# Side-chain requirements of a minibinder for a lipocalin-like protein

The site on this Bacteroidota lipocalin-like domain-containing protein poses a mixed chemical problem. Aromatic and aliphatic side chains lie beside polar loops and charged residues of both signs, so a binder has to cover nonpolar surface while accommodating groups that are costly to take out of water.

Target sequence: MKITFLLISLLLITNTIYSQSLTPEQIIGKWKVVKILKKPSNPNFKDFLKGFESATFEFKSDSKFNLTTNNNNKIFSMLTDHTQNVDWIIRKNIPVISIGSKTDHYNTLNIYAKLGETNIFQLEESEIVLQVEKL

Starting minibinder, 93 residues: SEEFSDEDVPVYSEEELARMIMRILEIARSNPDLKRFMRKNRRALKIGFKNKDLYDEVEEEIREFGLSDEDVAVIMDFGRAAPHYVVLVGRLL

Structure prediction before any mutation:
């Protein structure tokens, strides 16, 4: 009985994951950061995190990405400079937006997106989780 | 799982962190094998920099690229201070 319920639960989780794909229509546009939901407490990230407080992610229809902010600083500008006009794609079968060059397999920045009544961008391999709103 | 606590990591100003990032990019630019290593292992390096038991092992691996003691220290200090930036730096390489 336990093993049967576990297998059913795993099957349901797997089906949900596969149905959570993103489309270009959902993503194309500008996304304003509304608030930071999760962040590292490490004080070295203080200025970097301030950049995200007023940030806008832009996914253009020509597959180009831009990141801007009203609270810029030297560290945040390194991120924006290296991602400005860089290609973006949507990964197959997972809800991930990947930013980068084709030769680097689009691995400059990866964003796990959960879209719904509340929209969430989780920046891969960071403790940074953002609530965003499509403009 | 014995990680450095946030209170135990060195703290740098924005300008110091920017200079360290610029220096690390310069070091990697002049050492293609290190550049490839940091790019490919960026996630493992983040974990290693955060973990007291792995930190010395990461240093040993970094030293294998023939860097000066000063350059090794910059990389190790940066990684301990800002492990999440290590992933971003590795992707920029």
């Amino acid at each position: 009985m336990k093993i049967t319920f576990l297998l059913i639960s795993l099957l349901l989780i797997t089906n949900t994951i596969y149905s959570q794909s993103l489309t270009p229509e959902q993503i194309i546009g500008k996304w304003k950061v509304v608030k930071i939901l999760k962040k590292p407490s490490n004080p070295n990230f203080k200025d970097f995190l301030k950049g995200f407080e007023s940030a806008t992610f832009e996914f253009k229809s020509d597959s180009k990405f831009n990141l801007t902010t009203n609270n810029n600083n030297k560290i945040f500008s390194m991120l924006t400079d290296h991602t400005q006009n860089v290609d973006w794609i949507i990964r197959k079968n997972i809800p991930v937006i990947s930013i980068g060059s084709k030769t680097d397999h689009y691995n400059t920045l990866n964003i796990y997106a959960k879209l719904g009544e509340t929209n969430i961008f989780q920046l891969e391999e960071s403790e940074i989780v953002l609530q965003v709103e499509k403009l | 799982s014995e990680e450095f606590s946030d209170e135990d990591v060195p703290v740098y100003s924005e300008e110091e962190l920017a200079r360290m990032i610029m220096r690390i990019l310069e070091i990697a630019r002049s050492n293609p094998d290190l550049k490839r290593f940091m790019r490919k292992n960026r996630r493992a390096l983040k974990i290693g920099f955060k973990n007291k038991d792995l930190y010395d092992e990461v240093e040993e691996e970094i030293r294998e690229f023939g860097l000066s003691d000063e350059d090794v220290a910059v990389i190790m200090d940066f990684g301990r201070a800002a492990p999440h930036y290590v992933v971003l730096v590795g992707r920029l390489l």

Every structure and binding effect described here is computed, not measured. Each variant carries one mutation in the binder and is compared with the working design, the best design up to that point.

## 1. E14D

If the starting binder is edited by E14D, it is predicted to bind about as strongly. In helix 1, E14 lies against target N73 and K74 and hydrogen-bonds to the K74 backbone. The shorter aspartate gives up these contacts and rests against target D47, whose negative charge is close to either side chain. The lost contacts appear dispensable, and the working design is unchanged.

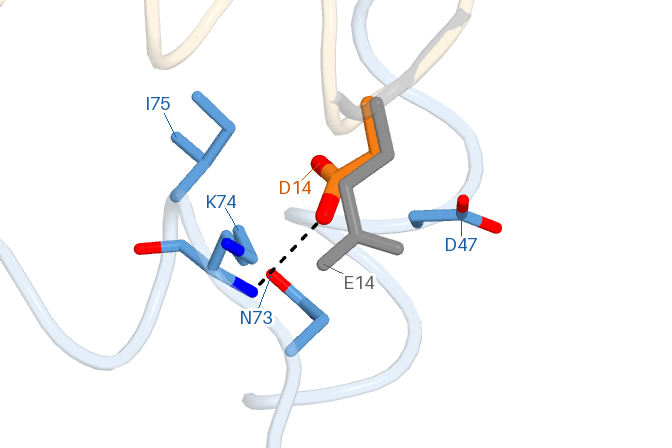
E14D with the old binder laid onto the new pose, showing the old side chain in gray, the new one in orange and target D47, N73, K74 and I75 in blue. Each close-up shows one of several predicted models, with close polar atoms joined by dashes; the description keeps to bonds found in a majority of the models.

## 2. L92D

With L92D introduced, predicted affinity falls. L92, in helix 5, rests against target H82. Aspartate keeps that contact and adds a hydrogen bond to the histidine, while binder R42 gains one to the target N107 backbone. The cost of partly desolvating a carboxylate probably outweighs these gains. Leucine stays.

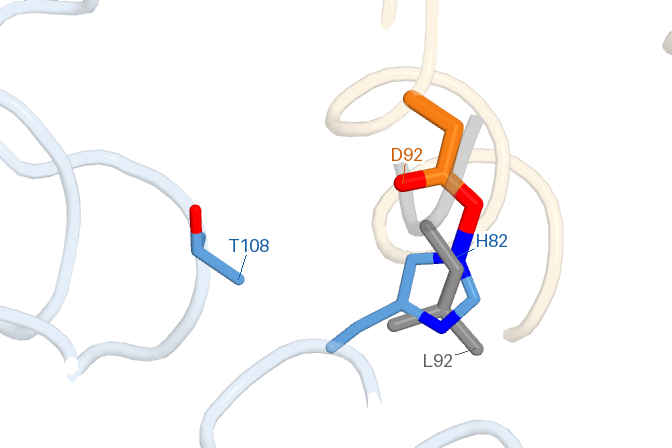
L92D beside target H82 and T108.

## 3. M22R

As a result of M22R, the binder gains predicted affinity. Both side chains at this helix 1 position lie against target M78. Arginine may preserve the contact through its aliphatic stem while offering a charged tip to water. The contacts do not explain the gain, however, and some are lost, including the salt bridge from binder K50 to target E127. M22R enters the working design.

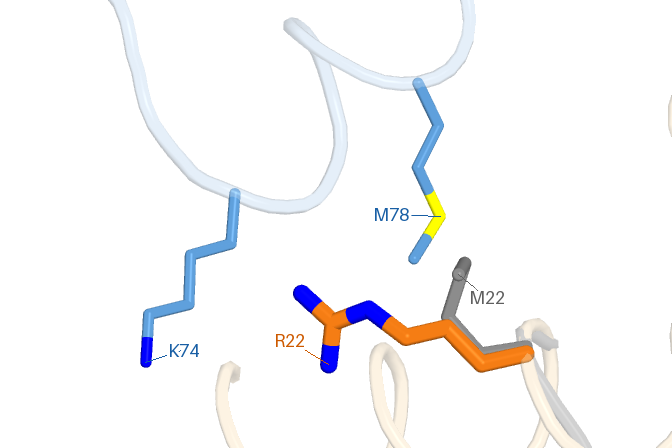
M22R near target K74 and M78, with the old binder laid onto the new pose.

## 4. Y85S

With Y85S in place, the modelled binder plausibly binds worse. The Y85 ring projects from helix 5 into a hydrophobic cluster formed by target F45, F48 and I75. Serine only grazes the phenylalanines and no longer reaches I75, which probably leaves this surface poorly covered. Tyrosine is retained.

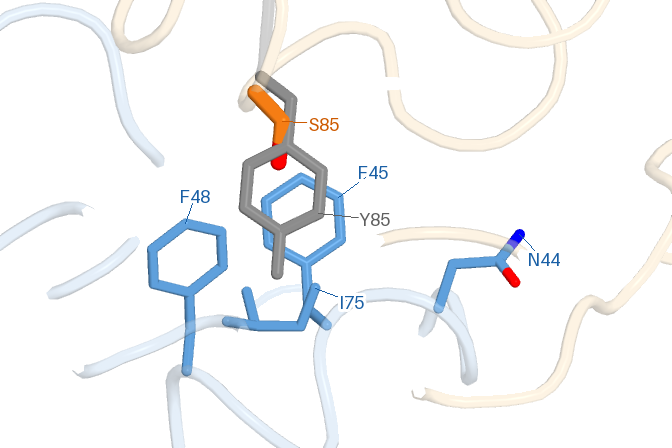
Y85S among target N44, F45, F48 and I75.

## 5. R91K

The predicted effect of R91K on affinity is strongly beneficial. In helix 5, R91 hydrogen-bonds to target N107, contacts T108 and forms salt bridges with E124 and E125. Lysine keeps the E125 bridge, lies along that residue and hydrogen-bonds to the T108 backbone, while its own backbone bonds to target H82.

The pose also shifts, bringing binder E14 and L17 against target I75 and binder D6 against target S41. The smaller cationic group may let the whole binder seat better. R91K joins M22R in the working design.

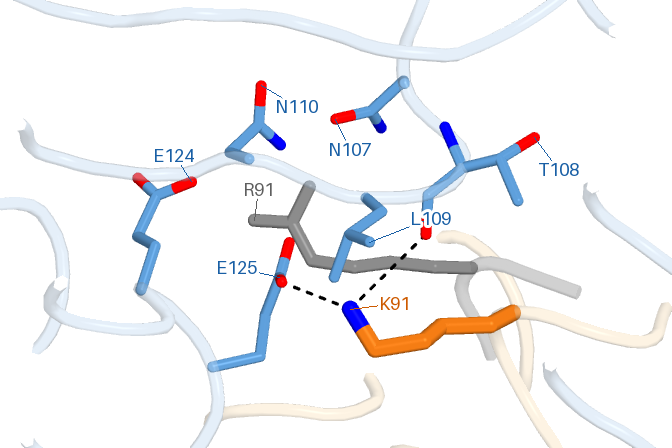
R91K near target N107, T108, E124 and E125.

## 6. Y85F

If the working design is edited by Y85F, it is expected to bind about as strongly. Phenylalanine loses the contact with target N44, including the hydrogen bond to its backbone, but still meets target F45, F48 and I75. Together with the serine variant, this suggests that the ring matters more than the hydroxyl. The mutation is not carried forward.

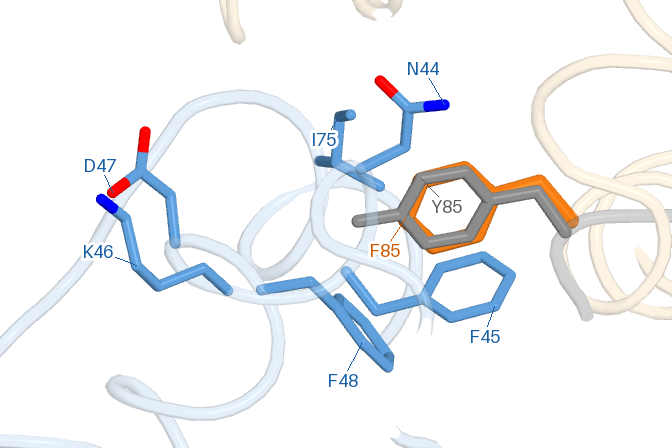
Y85F among target N44, F45, F48 and I75.

## 7. L92D with R22 and K91

With L92D introduced into the current working design, computed affinity falls sharply. L92 now touches target M78 as well as H82. Aspartate again hydrogen-bonds to H82 but does not contact M78, and binder R22 also loses its contact with that methionine. The penalty may be larger than before because leucine has more nonpolar contact to lose in this pose. L92 remains.

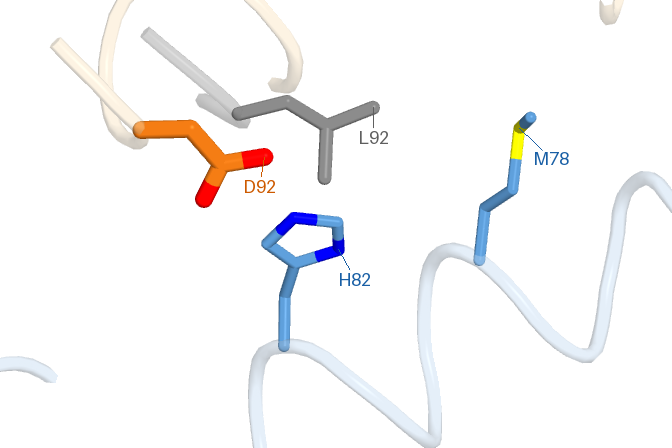
L92D beside target M78 and H82.

## 8. L92H

As a result of L92H, much predicted affinity is lost. Histidine stays against target H82 but, like aspartate, lacks leucine's contact with target M78. Negative charge is therefore unlikely to be the whole problem at this position, which seems to call for a nonpolar side chain. The working design keeps leucine.

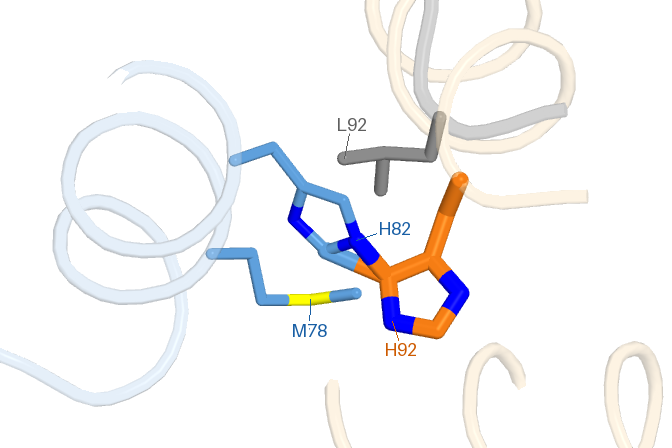
L92H beside target M78 and H82.

## 9. L88F

With L88F in place, the modelled binder plausibly binds about the same. L88, in helix 5, contacts target L79, and phenylalanine extends this to target F48 and M78. Meanwhile, binder E14 and L17 lose contact with target I75. The position apparently accepts a larger hydrophobic group, with local gains perhaps offset along helix 1. L88 is kept.

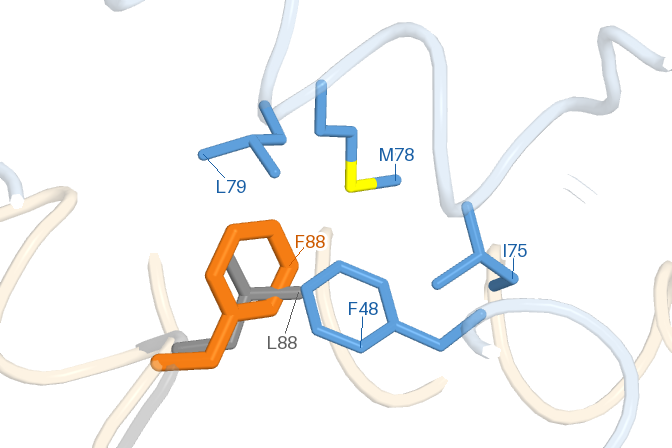
L88F among target F48, I75, M78 and L79.

## 10. A18R

The predicted effect of A18R on affinity is strongly detrimental. In helix 1, A18 only brushes target K74, I75 and M78. Arginine lies against K74, bringing positive charges together, and binder E14 and E15 no longer rest against that lysine. Repulsion and crowding are both likely causes, though this variant cannot separate them. Alanine stays.

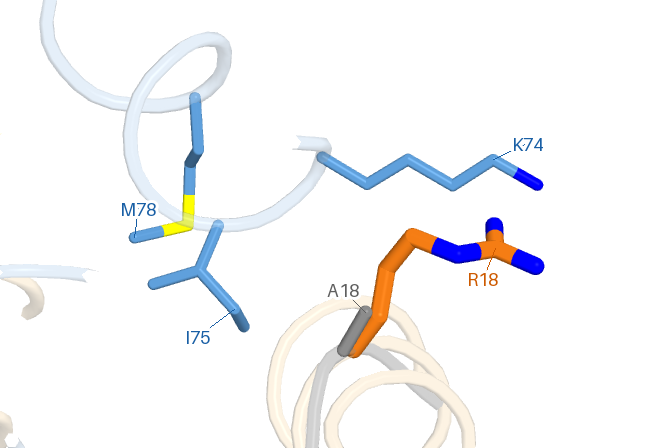
A18R near target K74, I75 and M78.

## 11. A81L

If the binder is edited by A81L, it is predicted to bind far less strongly. A81, in helix 4, uses its backbone to hydrogen-bond with target N42 and N44. Leucine lies against N44, but the backbone bond to that residue disappears. A small side chain probably permits a close main-chain approach that leucine obstructs. The mutation is dropped.

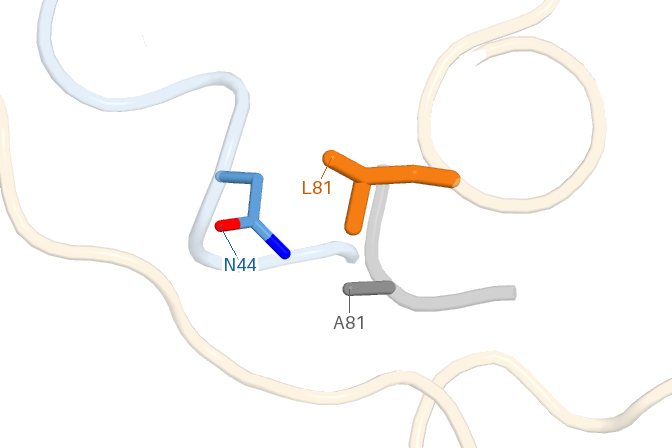
A81L beside target N44.

## 12. F37W

With F37W introduced, predicted affinity falls steeply. Neither side chain at this helix 2 position makes a persistent contact with the target. Elsewhere, binder D6 parts from target S41, and binder E14 and L17 from target I75. The larger indole may disturb the binder's own packing, but direct contacts do not explain the result. F37 is retained.

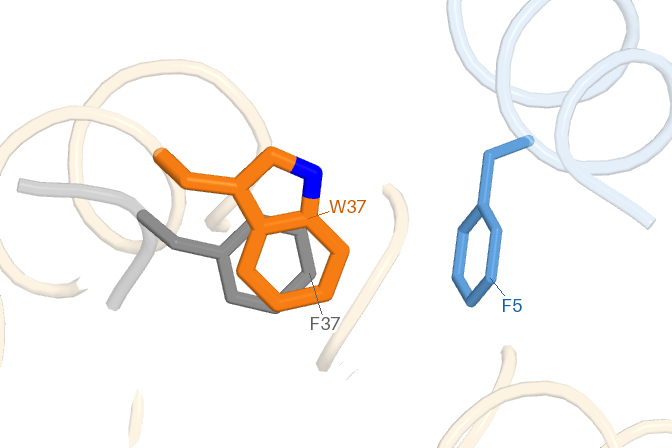
F37W shown with target F5.

## 13. Y85T

As a result of Y85T, a large amount of computed affinity is lost. Tyrosine contacts target N44, F45, F48 and I75 and bonds to the N44 backbone, whereas threonine reaches only F48. Since phenylalanine is tolerated and serine is not, the missing aromatic ring is the likeliest cause. Threonine's β-branching may also suit the helix poorly. Y85 remains.

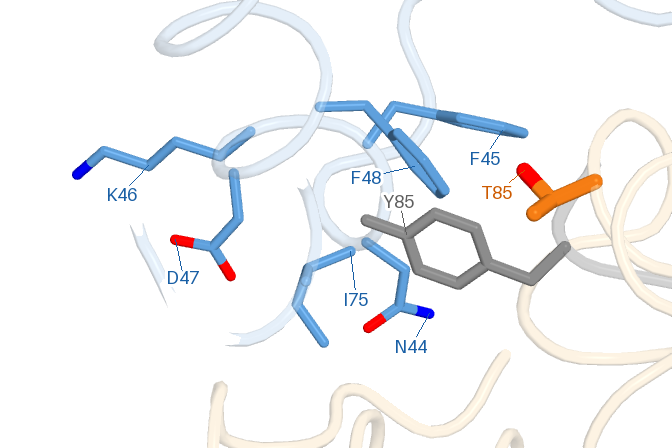
Y85T among target N44, F45, F48 and I75.

## 14. L45W

With L45W in place, the modelled binder plausibly binds much worse. Position 45 lies in helix 2, and neither leucine nor tryptophan engages the target consistently. Binder E14 and I21 lose contact with target I75, and binder D6 with target S41. As with F37W, added bulk may alter how the binder's helices fit together, although the contacts give no direct cause. Leucine is kept.

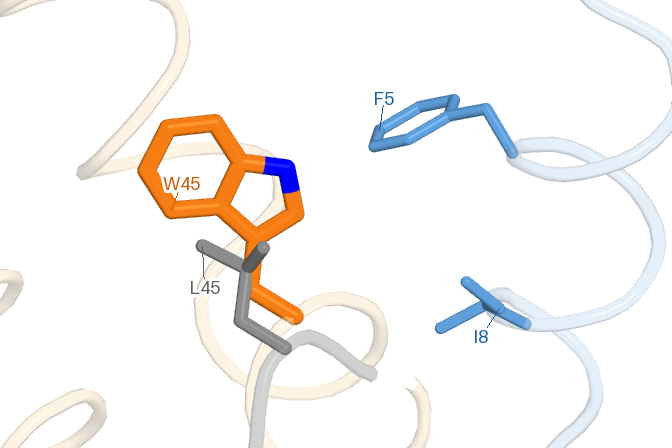
L45W shown with target F5 and I8.

## 15. L17F

The expected effect of L17F on affinity is strongly detrimental. Both side chains at this helix 1 position touch target N44 and I75. With phenylalanine, however, the pose shifts, and binder E14 leaves target N73 and I75 while binder D6 leaves target S41. The rigid ring seems to fit only by displacing the surrounding interface. The working design is unchanged.

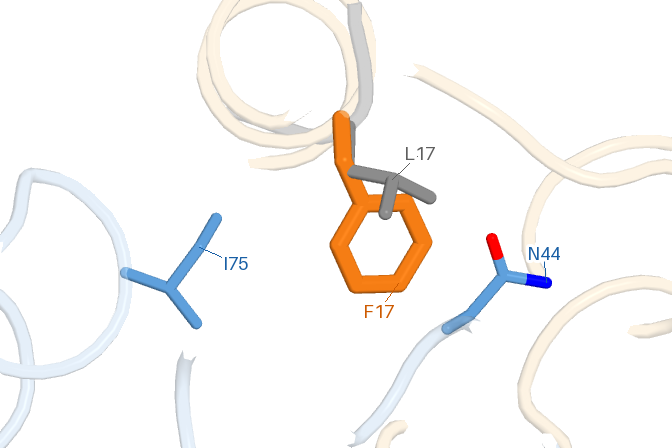
L17F beside target N44 and I75.

## 16. I47V

If the binder is edited by I47V, it is predicted to bind less strongly. I47, in helix 2, has no lasting target contact, whereas valine touches target L12. Other contacts appear at target M1 and F5, but binder E14 and L17 leave target I75, and binder R42 loses its salt bridge to target E125. These changes offer no clear explanation, and the smaller side chain may instead loosen the binder internally. Isoleucine stays.

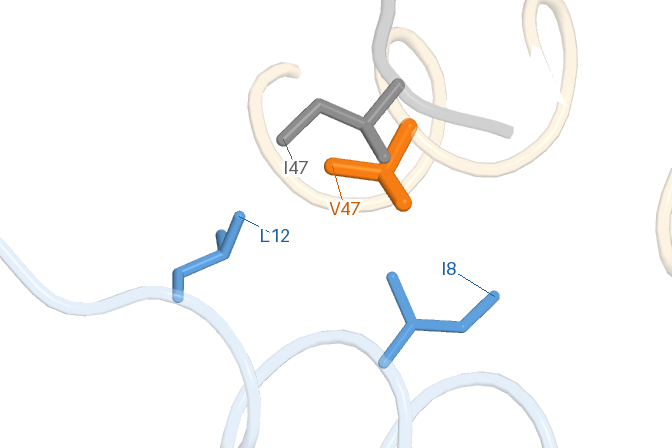
I47V shown with target I8 and L12.

## 17. R42K

With R42K introduced, predicted affinity holds roughly steady. From helix 2, R42 hydrogen-bonds to the target N107 backbone and forms a salt bridge with target E125. Lysine makes neither interaction and only skims N107. These polar contacts seem to add little net benefit, perhaps because water competes for them. R42 is retained.

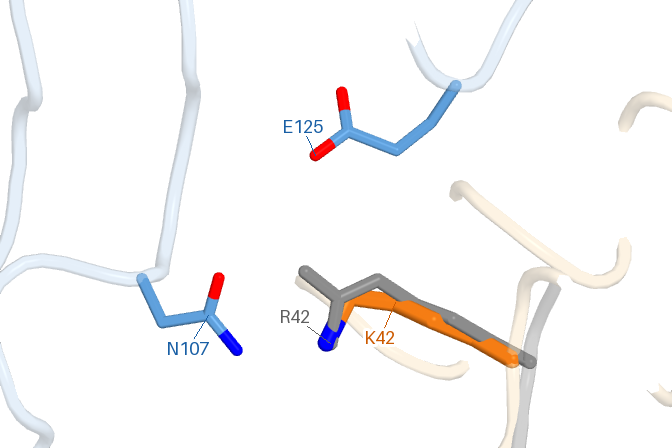
R42K near target N107 and E125.

## 18. L88P

As a result of L88P, the binder loses much of its predicted affinity. Leucine's contact with target L79 gives way to a marginal one with target S126, and binder E14, L17 and I21 all separate from target I75. Unlike the tolerated phenylalanine, proline offers little hydrophobic reach and lacks the amide hydrogen used in helical bonding, so it may also distort helix 5. The mutation is dropped.

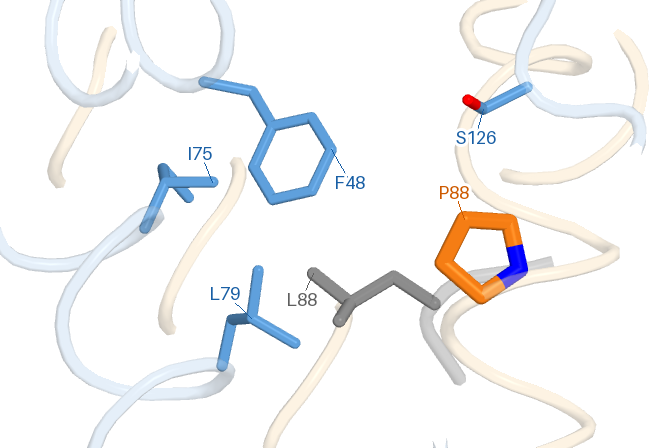
L88P shown with target F48, I75, L79 and S126.

## 19. R43A

With R43A in place, the modelled binder plausibly binds better. R43, in helix 2, forms salt bridges with target E124 and E125, whereas alanine scarcely reaches E125. Binder K91 gains contact with target T108, but it also does so in several poorer variants, so the contacts do not account for the gain. With other binder cations already serving this acidic patch, removing one may relieve crowding, and alanine also favors a helix. R43A is carried forward.

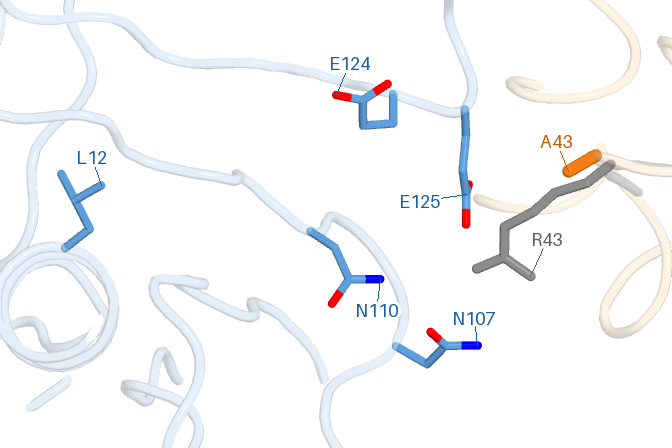
R43A shown with target N107, N110, E124 and E125.

## The resulting design

The best design overall combines M22R, R91K and R43A, and it is predicted to bind far better than the starting design. Its interface is modelled with confidence.

Final sequence: SEEFSDEDVPVYSEEELARMIRRILEIARSNPDLKRFMRKNRAALKIGFKNKDLYDEVEEEIREFGLSDEDVAVIMDFGRAAPHYVVLVGKLL

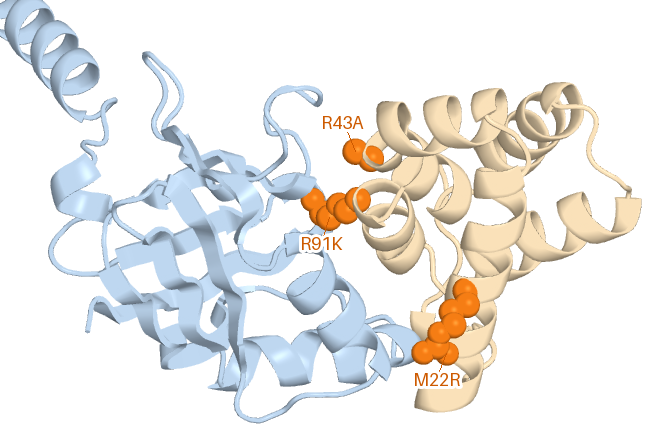
The whole final complex, with the target in pale blue, the binder in pale orange and the side chains changed by M22R, R43A and R91K as orange spheres.

## What the target wants from a binder

The predictions favor a hydrophobic face on binder helix 5. Position 85 needs an aromatic ring, from tyrosine or phenylalanine, against target F45, F48 and I75. Position 88 takes leucine or phenylalanine at target L79, and position 92 favors leucine against target M78 and H82. Short polar residues at 85, proline at 88, and aspartate or histidine at 92 all lower predicted affinity.

Around this face, the predictions favor a close fit without added bulk: leucine at binder position 17, alanine at 18 beside target K74, and alanine at 81, where the backbone meets target N42 and N44. Arginine is preferred to methionine at 22. Binder F37, L45 and I47 are best left unchanged, even though they make no persistent target contact.

At the acidic patch around target E124 and E125, the placement of charge appears to matter more than its amount. The predictions favor lysine over arginine at binder position 91, accept either at 42, and prefer alanine to arginine at 43. They do not favor adding salt bridges or hydrogen bonds for their own sake, especially at the expense of nonpolar contact.